# Mutating an antibody Fv against a MazG family protein

The starting design was a 231-residue antibody Fv, modelled against a MazG family protein with its loops spread over helices and the turns between them. All structures and effects here came from comparing computer predictions, and none was measured.

Target sequence: MGTMDKIIKLSMENEKSLEQIALKMSEEVGEVSQALLSHLKASGSEYKKLGAEDVIEECVDVMIVAYSLIFKLGGNNSDIHRLTREKVDKWEEKVRG

Starting design: VH: EVQLQQSGAELVKPGSSVKISCKTSGDGFTRSHINWVKQSHGKSLEWIGNIFPLMGVTRYNQKFKGKATLTVDKSSSTAYIQLNSLTSEDSAVYYCARSDYPVSEDGIGGFEYWGQGTTLTVSS VL: DIVMTQSPASLSASVGDTVTITCRASEFIDNDLTWYQQKQGGSPQLLVYAASNLADAVPSRFSGSGSGTQFSLKINRLQPEDFGTYYCQHVSGLLSAFGGGTKLEIK

Predicted complex (target, then binder):
């Protein structure tokens, strides 16, 4: 069983509401910001000495929660691939144009 | 074993509404998509839309927005399609079909289980 | 919207023949394509999923291939029970589109 398959299974077994998953995603985004501020040694964050790997780990947490929300809404990997392609194509147009 | 049983044939007048049921047996109803498909006599299959019973989320083919309304009753594992403002062009066989949410990257993504079809005839 | 273009619309063949049916997507759909068989009077039945995987109990004389925008279904050594109508379909959690169908008739 691959890692994405485990995320799908756990998302479907999870009893959290759509609202609770969205709040969890906001929390994880906050943890990314906190880890990055500590890594850059910004004012007020110097007591938390986190490396680049710690920031990347928090980003992965955001990605997992986002997948869970997509799956709970009935989307699947095909939808993710299609929508990602559309968004990236639009981004490329803006950079080139 | 998943089986889908649809309600019987309907003969109705133009301008009326009809509601077709699709009762499922077996596990997994809430974690699957229930799809509805129209087939006019001698013609191709048309996807109407689906519903994801776990969260009640619906999607519609643009052609059928305003024509069709999809609902579920989770306690009875039954999906419904309501068709409004019927015309002769709505005469067709209507199928429900279940697509299980794939649990692996190479899992089945198509409509694995189909109901027997419900014939709708709209006649003056 | 994704449009599936299926060809040919009809095909006459004899028992024992090999036939190929094609399906083209209006945009890139990876391998998210299914094939169905519908016999007269019956519901569609799943033959192939994810472009190339045979559904349970489907004979090995059926094979699906392709990815991206171009797909085909090949039937080797046609049997009497293979005559009917074949449909391709793009399907995801949020949308689906069927091809126009291919009626396979005995010559």
């Amino acid at each position: 069983m691959g890692t994405m398959d485990k995320i799908i299974k756990l998302s479907m077994e999870n009893e959290k509401s759509l609202e609770q998953i969205a709040l969890k995603m906001s929390e994880e985004v906050g943890e990314v910001s906190q880890a990055l501020l500590s890594h850059l040694k910004a004012s007020g964050s110097e007591y938390k000495k986190l490396g680049a790997e710690d920031v990347i780990e928090e980003c992965v947490d955001v990605m997992i929660v986002a997948y869970s929300l997509i799956f709970k809404l009935g989307g699947n990997n095909s939808d993710i691939h299609r929508l990602t392609r559309e968004k990236v194509d639009k981004w490329e147009e803006k950079v080139r144009g | 074993e998943v089986q889908l049983q649809q309600s019987g044939a309907e003969l109705v007048k133009p301008g009326s509404s009809v509601k077709i049921s699709c009762k499922t047996s077996g596990d997994g109803f809430t974690r699957s998509h229930i799809n509805w498909v129209k087939q006019s006599h001698g013609k191709s299959l048309e996807w109407i839309g689906n519903i994801f019973p776990l969260m009640g989320v619906t999607r519609y083919n643009q052609k059928f927005k305003g024509k069709a309304t999809l609902t579920v009753d989770k306690s009875s594992s039954t999906a419904y399609i309501q068709l409004n403002s019927l015309t002769s062009e709505d005469s067709a066989v209507y199928y429900c079909a279940r697509s299980d949410y794939p649990v692996s990257e190479d899992g089945i993504g198509g409509f694995e289980y189909w109901g027997q079809g419900t014939t709708l005839t709209v006649s003056s | 919207d994704i449009v599936m273009t299926q060809s040919p619309a009809s095909l006459s063949a004899s028992v024992g023949d090999t036939v190929t049916i094609t399906c083209r997507a209006s945009e890139f759909i990876d391998n998210d394509l299914t094939w169905y068989q519908q016999k007269q009077g019956g519901s569609p039945q799943l033959l192939v999923y994810a472009a190339s995987n045979l559904a349970d109990a489907v004979p090995s004389r059926f094979s699906g291939s392709g990815s991206g925008t171009q797909f085909s279904l090949k039937i080797n050594r046609l049997q009497p029970e293979d005559f009917g109508t074949y449909y391709c379909q793009h399907v995801s959690g949020l949308l689906s589109a069927f091809g126009g169908g291919t009626k396979l008739e005995i010559k």

HC and LC mark the binder's heavy and light chains, and numbering runs sequentially along each chain. The HC covered a largely nonpolar patch around target Ile8, Met12 and Phe71, plus the turn at target Gly74 and Gly75. The LC lay along the following helix, meeting target Ser78, Asp79, Arg82 and Arg85. Each candidate was made from the best design so far, called the parent, and compared with it.

## 1. HC Met55→Lys, HC Pro102→Glu and LC Asp32→Ser

Once these mutations were in the sequence, predicted affinity was far lower. HC Met55 had rested against target Leu18 and Lys72, HC Pro102 had grazed target Ile8, and LC Asp32 had hydrogen-bonded to target Ser78. The candidate could not be placed reliably. A lysine beside target Lys72 may have been repelled, but that effect could not be separated from the others.

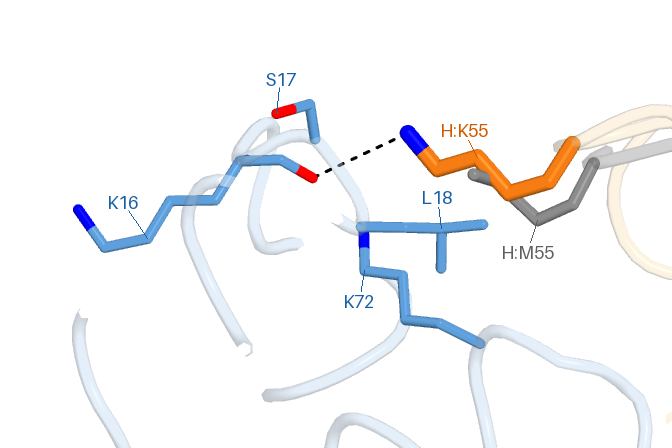
HC Met55→Lys near target Leu18 and Lys72, with the old side chain gray, the new one orange and target residues blue. The close-ups each come from a single predicted structure, whose polar contacts are dashed; only those that persist from model to model count as bonds in the text.

## 2. LC Ser92→Asn

This mutation seemed to hurt predicted binding. The serine, in CDR-L3, had made a hydrogen bond to target Asp79. Asparagine can also donate hydrogen bonds, so its extra bulk or different geometry may have been the trouble, though there was no trustworthy pose to check.

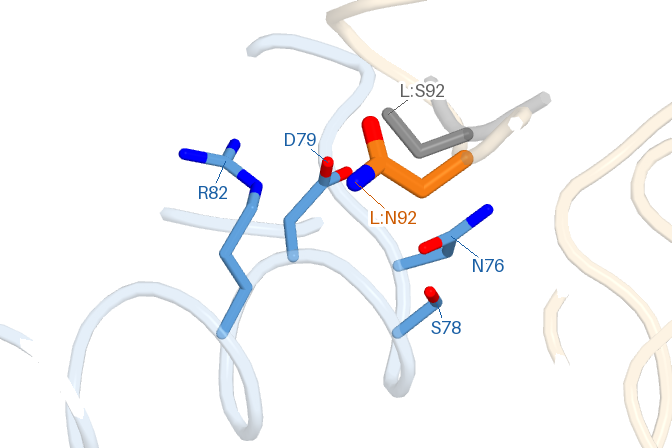
LC Ser92→Asn near target Asn76, Ser78, Asp79 and Arg82.

## 3. LC Gly93→Pro

After this mutation, the binder showed a large loss in predicted affinity relative to the parent. The glycine backbone had hydrogen-bonded to target Asp79, and the mutant found no convincing position. Glycine takes little room and allows backbone angles that other residues resist, so proline probably crowded or reshaped the loop.

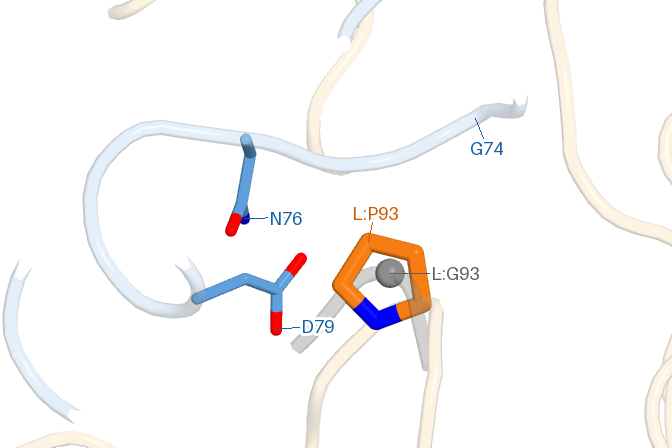
LC Gly93→Pro near target Gly74, Asn76 and Asp79.

## 4. HC Val103→Lys

With lysine here, the binder was predicted to hold the target about as before. The valine, in CDR-H3, had only brushed target Asp5. Lysine could in principle pair with that acid, but it made no consistent target contact. Little was apparently lost or gained, and the parent stayed.

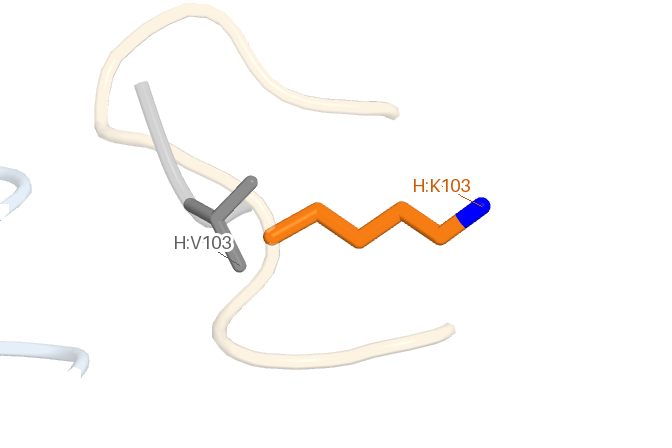
HC Val103→Lys, with no target residue close enough to be drawn.

## 5. HC Val57→Ile, HC Glu105→Arg and LC Ser92→Gln

The predicted binding outcome for this set, against the parent, was a large loss. HC Val57 had leaned on target Leu73, the HC Glu105 backbone had hydrogen-bonded to target Asp5, and LC Ser92 had bonded to target Asp79. Every side chain grew and one reversed its charge. Crowding was plausible, but the modelled complex was too uncertain to locate it.

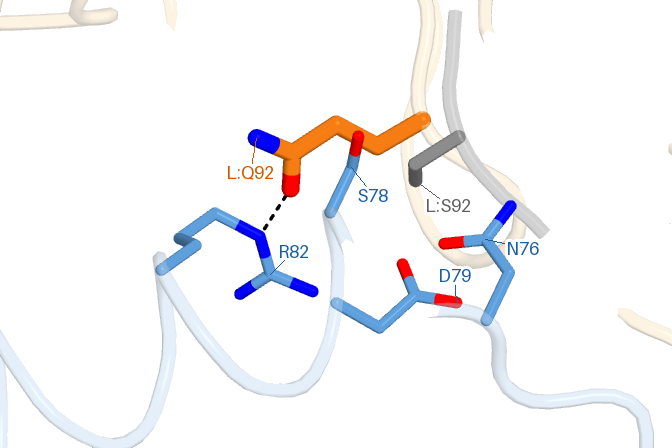
LC Ser92→Gln near target Asn76, Ser78, Asp79 and Arg82.

## 6. HC Leu54→Gly, LC Asp30→Gly and LC Asp32→Ala

In this mutant, computed binding was greatly diminished. The mutations removed side chains that had supplied a nonpolar contact with target Met12, a salt bridge with target Arg85 and a hydrogen bond with target Ser78, respectively. No dependable pose remained, and any of these losses could have contributed.

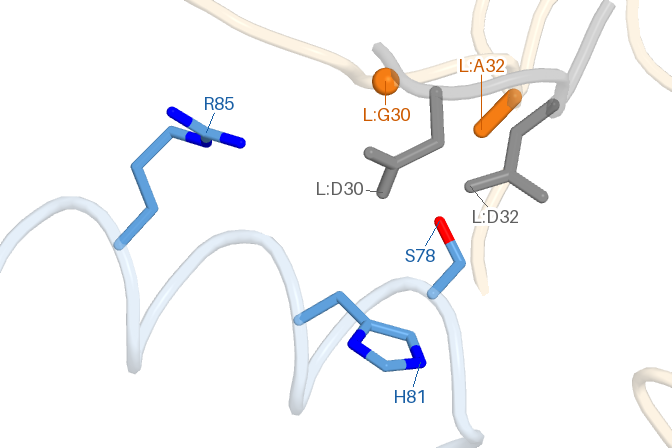
LC Asp32→Ala and LC Asp30→Gly near target Ser78, His81 and Arg85.

## 7. HC Ser104→Lys

Once this lysine was in place, predicted affinity was essentially unchanged. Serine and lysine alike only skimmed target Asp5, and no salt bridge formed. An opposite charge nearby probably offers little when the side chain remains free in solvent. The mutation was not kept.

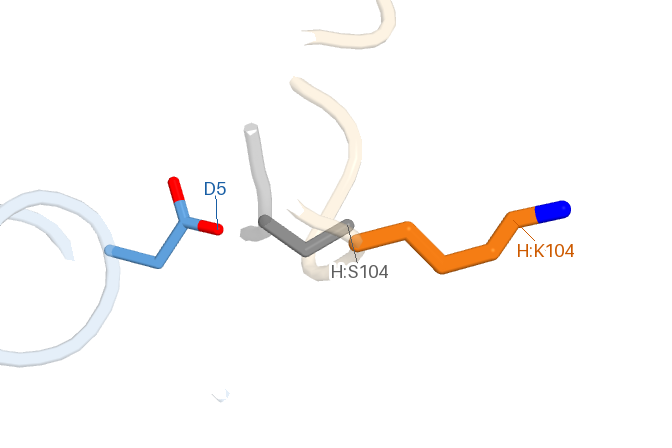
HC Ser104→Lys near target Asp5.

## 8. LC Gly93→Leu

Leucine here seemed to hurt modelled binding badly. The parent's glycine had a backbone hydrogen bond to target Asp79, while the candidate had no reliable placement. Unlike proline, leucine retains its backbone NH, so the shared result pointed toward limited space or a need for glycine's backbone freedom.

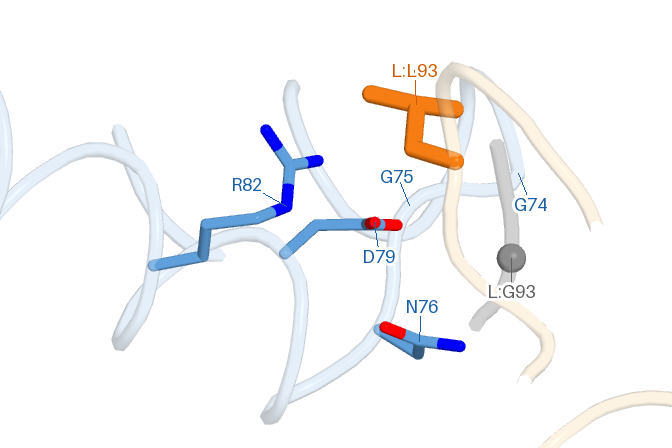
LC Gly93→Leu near target Gly74, Asn76, Asp79 and Arg82.

## 9. HC Met55→Gln, LC Asp32→Thr and LC Leu94→Lys

After these mutations, expected affinity fell far below the parent's. LC Leu94 had nestled against target Gly75 and Asp79, with a backbone hydrogen bond to the latter. HC Met55 had touched target Leu18 and Lys72, and LC Asp32 had bonded to target Ser78. Making nonpolar contact residues polar may have been costly, but the pose was unresolved and no single mutation could be blamed.

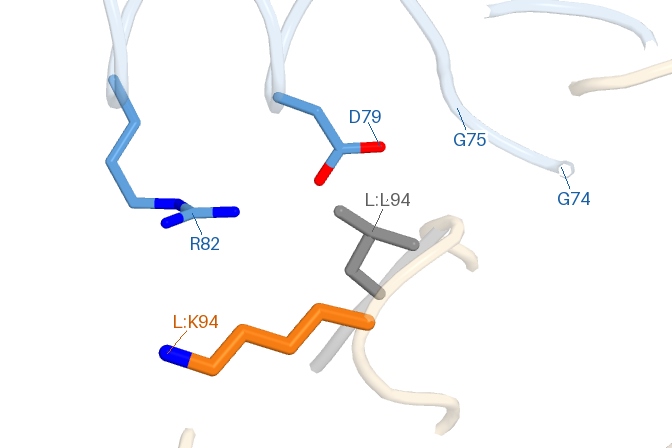
LC Leu94→Lys near target Gly74, Gly75, Asp79 and Arg82.

## 10. HC Tyr101→Leu, LC Phe28→Leu and LC Ser92→Gly

With this set, the binder was predicted to hold the target much more loosely. HC Tyr101 had lain across target Ile8, Met12, Phe71 and Gly74 and hydrogen-bonded to the target Gly75 backbone. LC Phe28 had engaged target Arg85, and LC Ser92 had bonded to target Asp79. Leucine may have been a poor substitute for a broad, flat ring, although simultaneous changes and an uncertain pose left that open.

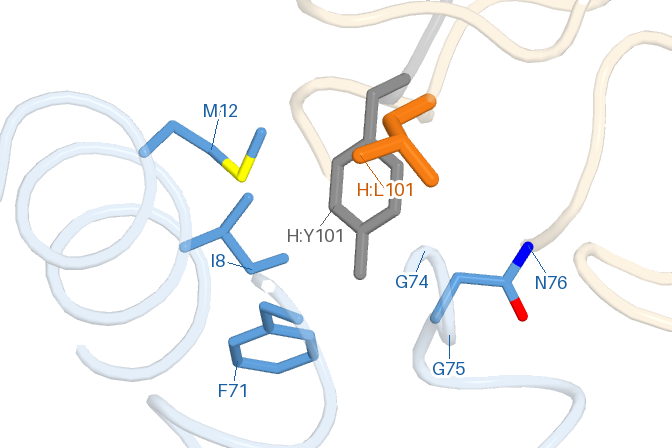
HC Tyr101→Leu near target Ile8, Met12, Phe71 and Gly74.

## 11. HC Val103→Met

The predicted binding outcome for this mutation was a gain over the parent. Where valine had hardly reached target Asp5, methionine settled against target Ile8 and Met12. Its long, uncharged side chain probably suited that greasy patch in a way lysine had not. Elsewhere, HC Met55 picked up target Ser17, and HC Glu105 came close to the like charge of target Asp5. This candidate became the parent.

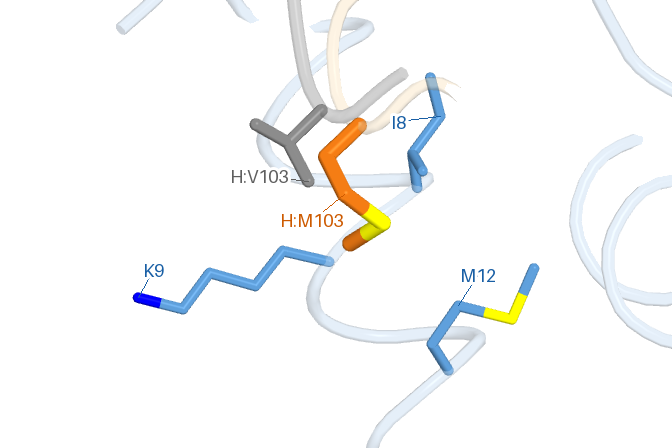
HC Val103→Met near target Ile8, Lys9 and Met12.

## 12. HC Tyr101→Glu

In this mutant, predicted binding was diminished. The parent's tyrosine had contacted target Met12, Gly74, Gly75 and Asn76, whereas glutamate touched only Asn76, forming a hydrogen bond. HC Met103 also lost target Met12, and HC Met55 lost target Ser17. The new bond apparently could not repay the lost packing, even with HC Glu105 no longer close to target Asp5.

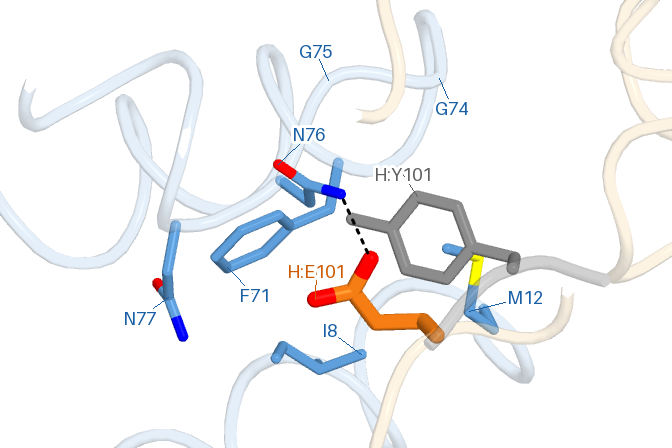
HC Tyr101→Glu near target Met12, Gly74, Gly75 and Asn76.

## 13. HC Tyr101→Phe, HC Glu105→Tyr and LC Phe28→Glu

Once these mutations were in, predicted affinity was higher. HC Phe101 gave up the hydrogen bond to target Gly75 but kept the ring's other contacts and added target Ile8 and Phe71. HC Tyr105 removed the charge conflict with target Asp5 while retaining the backbone bond to it and the contact with target Met4. It also reached target Ile8, Phe71 and Asn77, hydrogen-bonding to target His81 and, by a backbone bond, to Asn77.

LC Glu28 engaged target Arg85 as phenylalanine had, without a salt bridge, and HC Met103 lost target Met12. Broader aromatic coverage was a likely reason for the gain, but no mutation was tested alone. All three were carried forward.

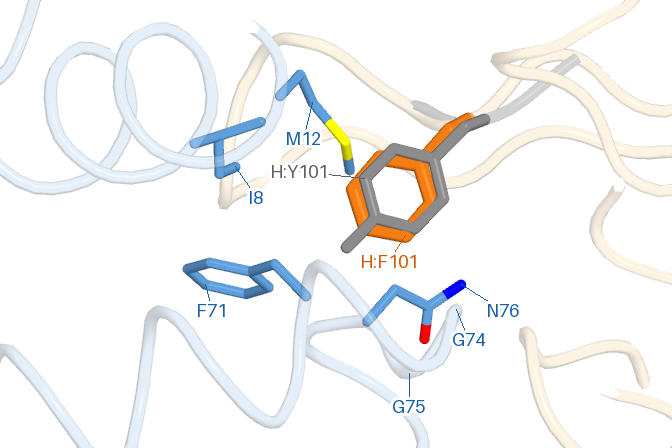
HC Tyr101→Phe near target Ile8, Met12, Phe71 and Gly75.

## 14. LC Val91→Gly

This mutation seemed to help predicted binding. Valine had made only glancing contact with target Ser78, and glycine had no persistent partner. The hydrogen bonds from LC Ser92 and LC Gly93 to target Asp79 both disappeared, so the contacts did not explain the gain. CDR-L3 may have relaxed, and those bonds were evidently dispensable here. This candidate became the parent.

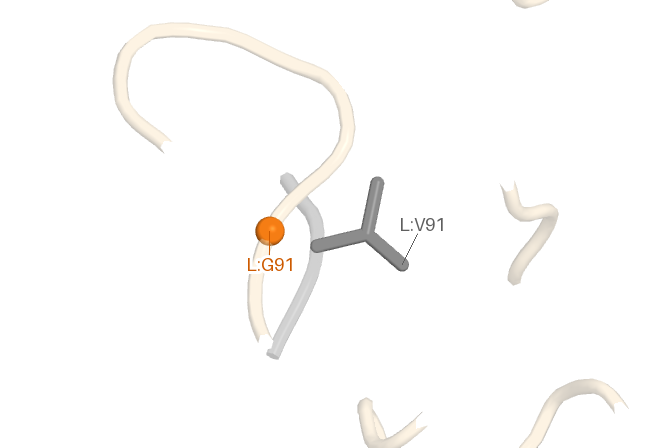
LC Val91→Gly, with no target residue near enough to be shown.

## 15. LC Gly93→His

After this mutation, the binder showed a large drop in computed affinity. The parent's glycine only lightly touched target Gly74, Asn76 and Asp79, yet histidine left no credible pose. With the hydrogen bond already gone, glycine's small size or backbone freedom again looked like the better explanation.

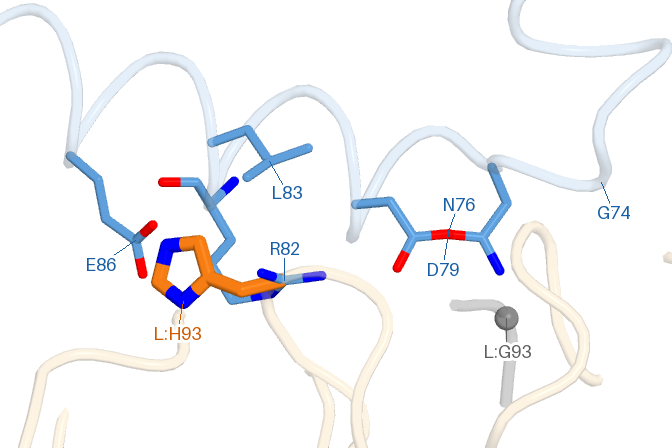
LC Gly93→His laid onto the parent's pose, near target Gly74, Asn76, Asp79 and Arg82.

## 16. HC Phe101→Lys

With this mutation, the binder was expected to grip the target far more loosely. The ring had spanned target Ile8, Met12, Phe71 and the turn from Gly74 to Asn76, and the mutant could not be positioned with confidence. As with glutamate, the likely cost was trading a flat nonpolar surface for a charge that prefers water.

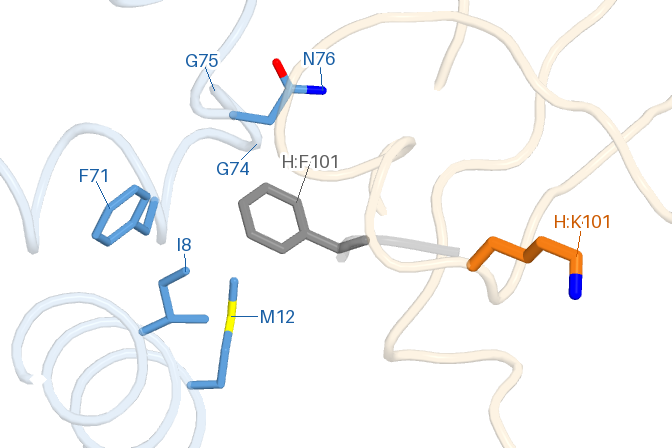
HC Phe101→Lys laid onto the parent's pose, near target Ile8, Met12 and Phe71.

## The resulting design

The best design was candidate 14, carrying HC Tyr101→Phe, HC Val103→Met, HC Glu105→Tyr, LC Phe28→Glu and LC Val91→Gly. Its predicted binding was far better than the starting design's, though confidence in the modelled interface was moderate.

Final design: VH: EVQLQQSGAELVKPGSSVKISCKTSGDGFTRSHINWVKQSHGKSLEWIGNIFPLMGVTRYNQKFKGKATLTVDKSSSTAYIQLNSLTSEDSAVYYCARSDFPMSYDGIGGFEYWGQGTTLTVSS VL: DIVMTQSPASLSASVGDTVTITCRASEEIDNDLTWYQQKQGGSPQLLVYAASNLADAVPSRFSGSGSGTQFSLKINRLQPEDFGTYYCQHGSGLLSAFGGGTKLEIK

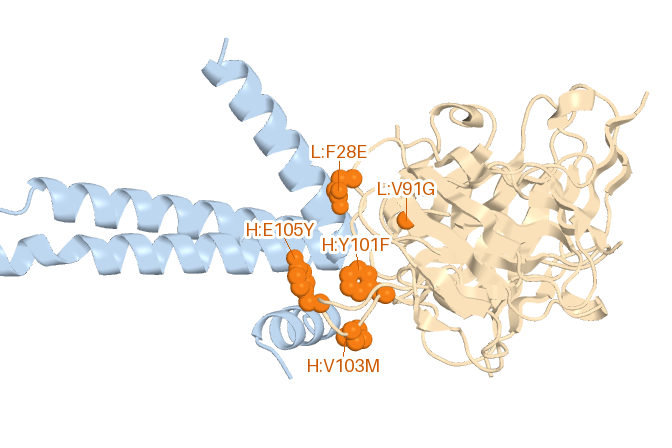
The whole final complex, with the target pale blue, the binder pale orange and side chains that differ from the start as orange spheres.

## What this target wants from a binder

The predictions favored nonpolar coverage of target Ile8, Met12 and Phe71 by CDR-H3, with an aromatic ring at HC 101, methionine at HC 103 and, as part of a combined change, tyrosine at HC 105. Either charge at HC 101 hurt, and lysine at HC 103 or 104 added nothing.

In CDR-L3, they favored glycine at LC 91 and 93, and serine over asparagine at LC 92. Replacing LC Gly93 was the clearest thing to avoid, even when it made little contact.

The favored design also retained nonpolar HC Met55 and LC Leu94, the LC Asp30 salt bridge to target Arg85, and the LC Asp32 hydrogen bond to target Ser78. These were changed only in combinations, all predicted to bind far worse, so keeping them looked prudent, although their individual importance remained unknown.